The target is the S4 RNA-binding domain of tyrosine--tRNA ligase from Limosilactobacillus reuteri.

Target sequence: ENIIIWLTDNGIEPSRRQARQDVSSGAIRINGEKVDDVDAEIDPQAHFAGKFVIVRKGKKHYYLARVK

Starting minibinder, the first reference: MRKEIEAKAQAVADSLGAELEPIPLAKSIKDGSAFVIEVKGKVVFFLIIDGDIYMNAYNEDDLIVPLLSEEGSYEEADKAIDDFTADLKKLLQ

Predicted starting complex, target first:
Amino acid sequence: ENIIIWLTDNGIEPSRRQARQDVSSGAIRINGEKVDDVDAEIDPQAHFAGKFVIVRKGKKHYYLARVK
Amino acid sequence: MRKEIEAKAQAVADSLGAELEPIPLAKSIKDGSAFVIEVKGKVVFFLIIDGDIYMNAYNEDDLIVPLLSEEGSYEEADKAIDDFTADLKKLLQ
């Protein structure tokens, strides 16, 4: 699933526009790894080694999301 | 320091009769640990990273708006964990 859609559907980002802006600016880290490609795909095998994933938005805004 | 905080998080899980489950972080993270406890329909999240700790409790169906939230530096960790744990136990009654 596309990173922009995934962030928005999980409620981490309020809109796809905001999600695109935050990703493209380098503000998004997933389990500590920066993801700045707006075309990136979320791959549970690559990014999600467990049932949960951590998203950092900006410097100190941490969100928890469940892997489906 | 981080290991001591991890031990306190494990003690919280033990006191609840629940498992402390790690969330793997990227290899580039040099000083970080993350854990989840799932208990009584709640999700409890501990994040220990870059000299800070973060602790949230959520209803399992809403991981965006926490019911409880505490944070602090490693230096403040004992008090922050104790405060969070007290509120958590009231929440789980």

Every structure here, and every gain, loss or tie, is a computed estimate rather than a measurement.

## Variant 1: I23V

Does it help to shorten the binder's loop residue I23 to valine?

Result: I23V is slightly inferior by the score and is dropped. Both side chains rest on target F52 and I54, but valine, one carbon smaller, may cover this hydrophobic patch less fully.

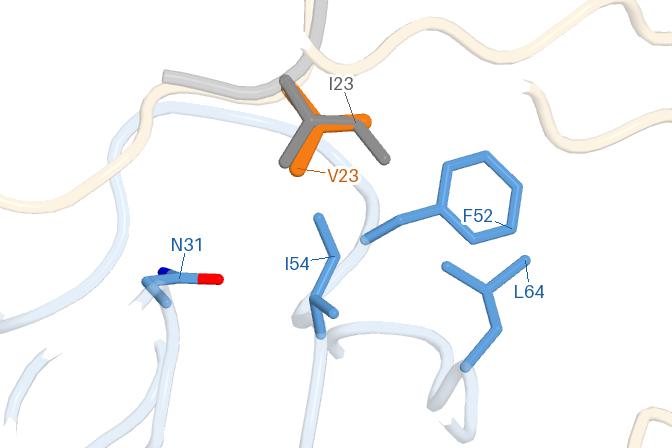
I23V beside target N31, F52, I54 and L64, with the old side chain gray, the new one orange and the target's residues blue. In every panel, a dashed line is a polar contact in that particular model; the description keeps to bonds found in a majority of the models.

## Variant 2: A26V

What does a larger side chain do at binder loop position 26?

Result: A26V scores about level with the reference, which stays. Valine trades alanine's contact with target E33 for packing against N31 and G32. The backbone hydrogen bond to target N31 survives either way.

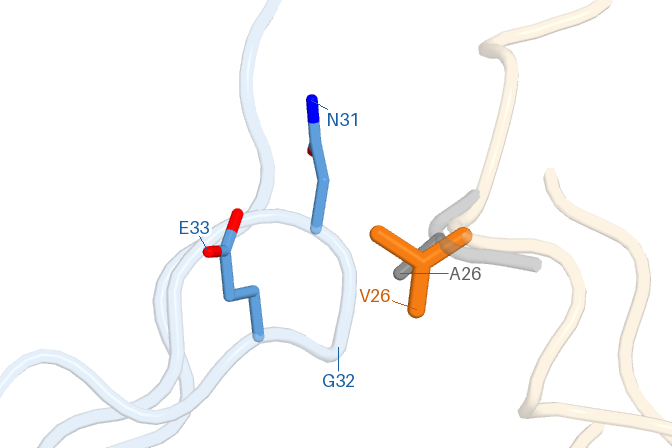
A26V with target N31, G32 and E33.

## Variant 3: E60G

What happens when the binder's loop glutamate E60 becomes glycine?

Result: By the score, E60G is inferior, so glutamate stays. E60 only grazes target R66, yet with glycine, which makes no lasting contact, the binder docks differently. So faint a contact hardly explains the loss; added loop flexibility might.

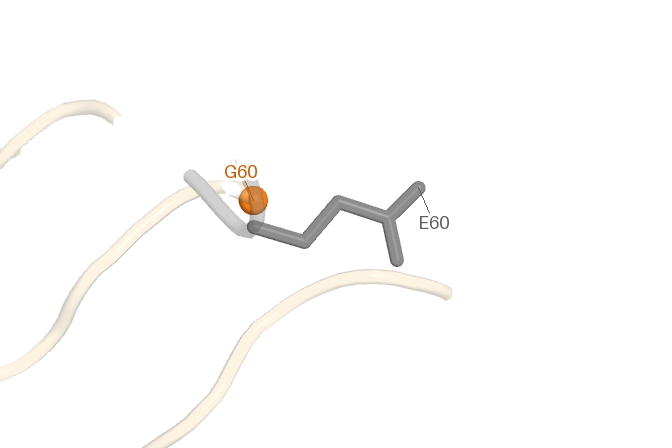
E60G, with the old binder overlaid on the new pose and no target residue near enough to draw.

## Variant 4: L63I and I64Q

How do two neighbouring binder loop mutations, L63I and I64Q, fare together?

Result: The pair roughly ties with the reference and is not kept. Position 63 still lies against target F52, L64 and A65, and position 64 against G11. Binder E60 gains a backbone hydrogen bond with target R66, while binder V36 loses target L64.

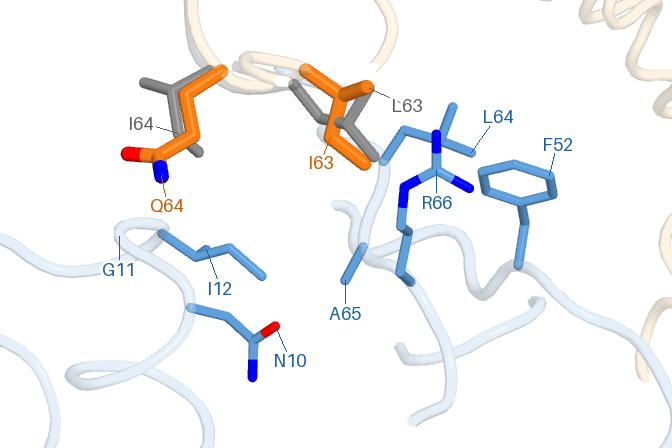
L63I and I64Q among target G11, F52, L64, A65 and R66.

## Variant 5: I29T and E38Y

What if I29T, in a binder loop, is combined with E38Y, in the first strand?

Result: This variant is inferior by the score and is set aside. Originally, I29 touches target G32, and E38 forms salt bridges with target K51 and R66. The binder now sits differently, with T29 against target F52, A65 and R66, and Y38 against target K60 and Y62. The pair alone cannot show which mutation is responsible.

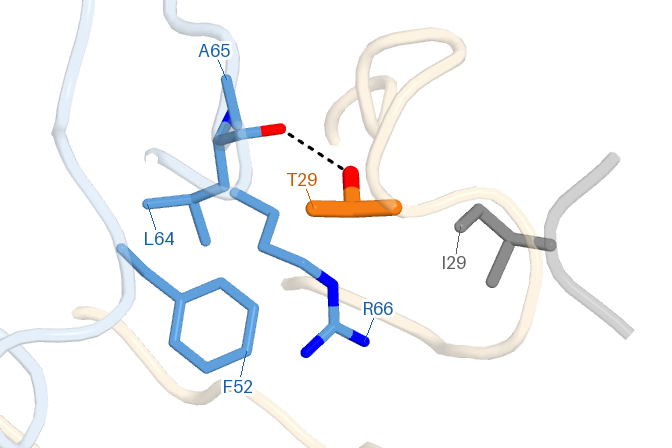
I29T near target F52, L64, A65 and R66, with the old binder overlaid on the new pose.

## Variant 6: E21Y

Does an aromatic ring suit binder loop position 21?

Result: E21Y leaves the score about unchanged and is not adopted. Glutamate only brushes target K51, whereas tyrosine meets target A49 and F52 and hydrogen-bonds to the A49 backbone. The extra contacts bring no evident benefit.

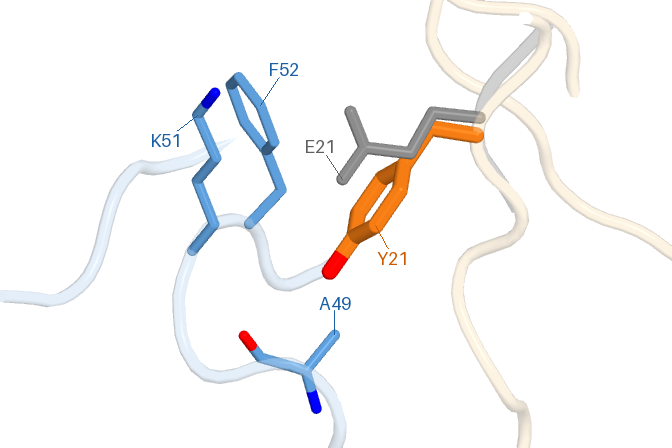
E21Y with target A49, K51 and F52.

## Variant 7: E38Y

What does the binder mutation E38Y do by itself?

Result: Alone, E38Y is inferior by the score, and E38 remains. Tyrosine keeps the contact with target F52 and hydrogen-bonds to R66, but a neutral ring cannot form the salt bridges to target K51 and R66. Binder L25, V36 and V43 also lose packing contacts, so both charge and fit probably matter.

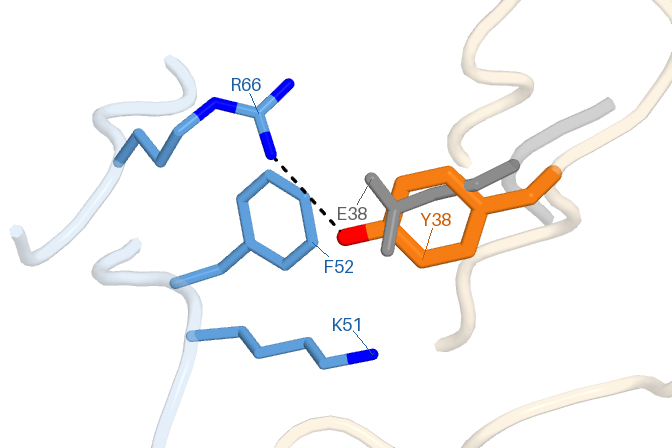
E38Y with target K51, F52 and R66.

## Variant 8: F45L and I64T

What comes of pairing F45L, in the binder's second strand, with the loop mutation I64T?

Result: The pair is superior by the score and becomes the reference. L45 retains phenylalanine's contacts with target I54 and L64, while T64 adds target I12 and Y63 to the existing G11 contact.

Binder Y58 and L63 gain hydrogen bonds to the backbone of target Y62 and L64, respectively, and the salt bridge to target K60 passes from binder D52 to E71. A closer fit along this target strand may explain the gain, though neither mutation can be credited alone.

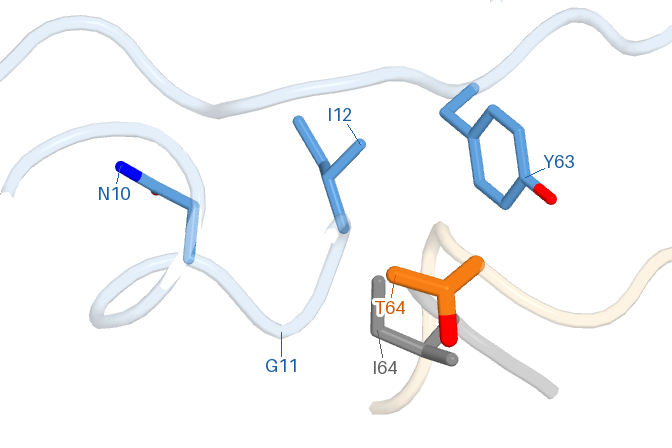
I64T with target N10, G11, I12 and Y63.

## Variant 9: L47D

How does the binder's second strand take to aspartate in place of L47?

Result: The score rates L47D superior, and it joins the reference. Leucine lies against target I54 and Y62; aspartate gives up I54 but hydrogen-bonds to Y62. Binder L45 now reaches target Y62 too, and binder Y54 hydrogen-bonds to target R56. The target tyrosine's hydroxyl plausibly makes this a good place for an acceptor.

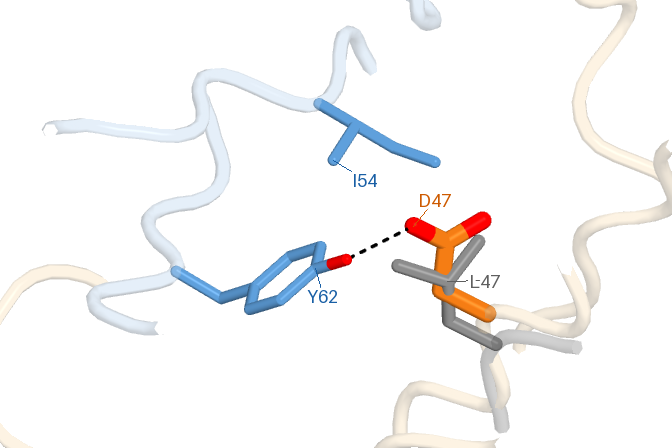
L47D with target I54 and Y62.

## Variant 10: E71D

Does the length of the acid at position 71, in the binder's fourth strand, matter?

Result: E71D is about equal by the score, so E71 stays. Either carboxylate forms the salt bridge with target K60, perhaps because the flexible lysine accommodates both.

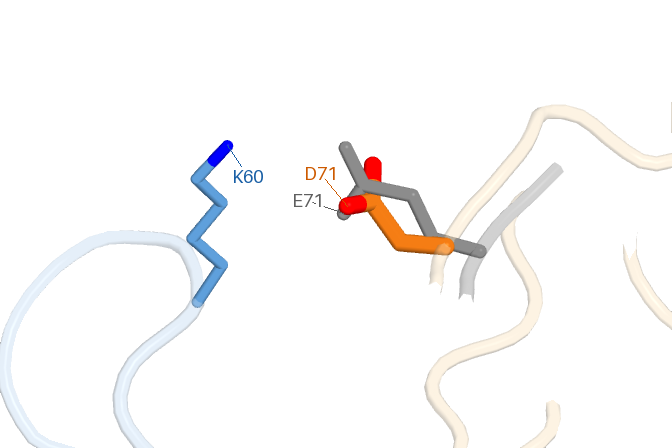
E71D with target K60.

## Variant 11: Y58F

What follows when Y58F removes a hydroxyl from the binder's third strand?

Result: Y58F proves superior by the score and is carried forward. Tyrosine hydrogen-bonds to the backbone of target Y62 and touches L64. Phenylalanine loses that bond but spreads across target Y62, Y63 and L64. Binder N56 also gains target Y62, while binder Y54 releases target R56. The broader packing seems to outweigh the lost hydrogen bonds.

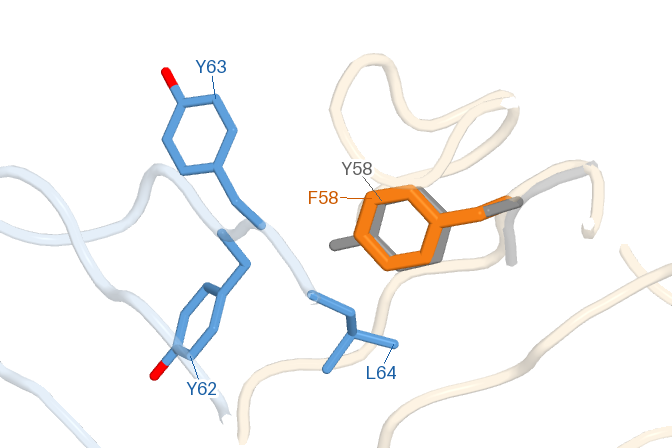
Y58F with target Y62, Y63 and L64.

## Variant 12: I23V and K27P

How does the binder respond to the loop mutations I23V and K27P together?

Result: The score barely moves, and neither is kept. Position 23 still touches target I54, and position 27 has no stable contact as lysine or proline. Binder P24 gains target N31, A49 and G50, but binder L63 loses target F52.

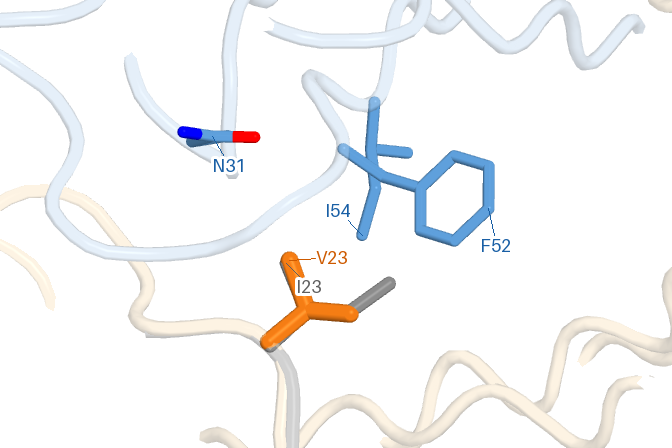
I23V with target N31, F52 and I54.

## Variant 13: I49T

Is a smaller, polar threonine a match for position 49 in the binder's second strand?

Result: I49T comes out inferior by the score and is discarded. Isoleucine only skims target G32, R56 and Y62, and threonine just the latter two. The cost may be indirect: despite some new contacts elsewhere, binder E21 loses a salt bridge to target K51, and binder F58 loses target Y62.

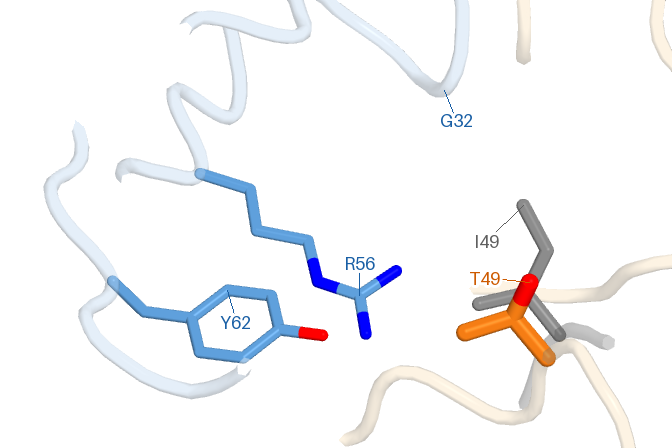
I49T with target G32, R56 and Y62.

## Variant 14: Y54D

What if aspartate replaces Y54 in the binder's third strand?

Result: Y54D is inferior by the score, so tyrosine stays. Its ring lies against target K60 and Y62. Aspartate hydrogen-bonds to Y62 but no longer touches K60, and binder F58 slips off target Y62. Unlike at position 47, a broad side chain appears more useful here than a new hydrogen bond.

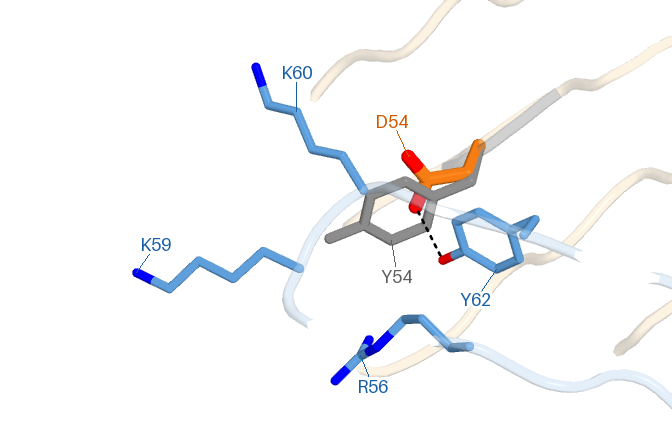
Y54D with target R56, K59, K60 and Y62.

## Variant 15: I23V and E71D

What is the effect of shortening two binder side chains with I23V and E71D?

Result: The variant is on a par with the reference, which stands. V23 keeps the contact with target I54, and D71 the salt bridge to target K60. The slight penalty I23V carries in the starting design is not apparent here.

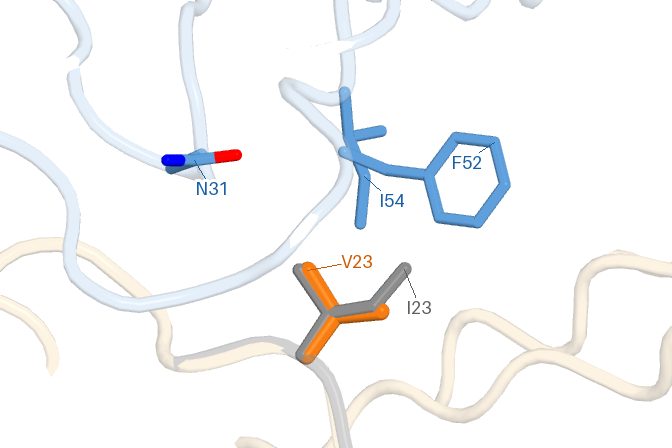
I23V beside target N31, F52 and I54.

## Variant 16: I29V and E71D

And if E71D is paired with the binder loop mutation I29V?

Result: The score shows no real difference, and neither mutation is retained. V29 touches target G32 as isoleucine does, and D71 still pairs with target K60, suggesting that both positions tolerate trimming.

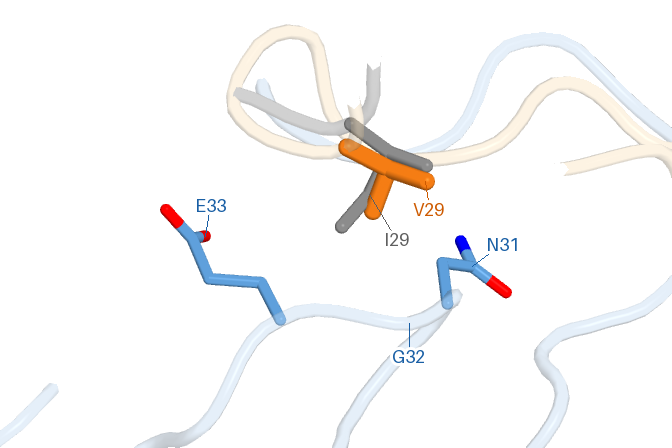
I29V with target N31, G32 and E33.

## The final design

The best design is variant 11, carrying F45L, L47D, Y58F and I64T. It is far superior to the start by the score, and its interface is predicted with moderate confidence.

Final sequence: MRKEIEAKAQAVADSLGAELEPIPLAKSIKDGSAFVIEVKGKVVLFDIIDGDIYMNAFNEDDLTVPLLSEEGSYEEADKAIDDFTADLKKLLQ

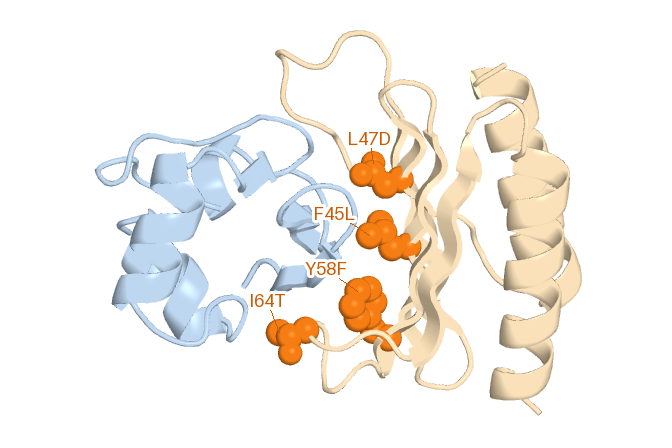
The final complex, with the target pale blue, the binder pale orange and the mutated side chains as orange spheres.

## What this target wants

The predictions favor hydrophobic cover for the target's strand residues F52, I54, Y62, Y63 and L64, supplied by binder I23, V36, V43, L45, F58 and L63. Phenylalanine is preferred to tyrosine at 58, while L45 and T64 are supported only as a pair. Target Y62 also suits an acceptor at binder position 47 and a ring at 54.

Around this patch, the models favor acids facing the target's basic residues: binder E38 for K51 and R66, and glutamate or aspartate at 71 for K60. Binder A26 and L63 add backbone hydrogen bonds to target N31 and L64, respectively.

The predictions argue against tyrosine at binder position 38, aspartate at 54, threonine at 49 and glycine at 60. The last two suggest that even residues that scarcely touch the target are not always free to change.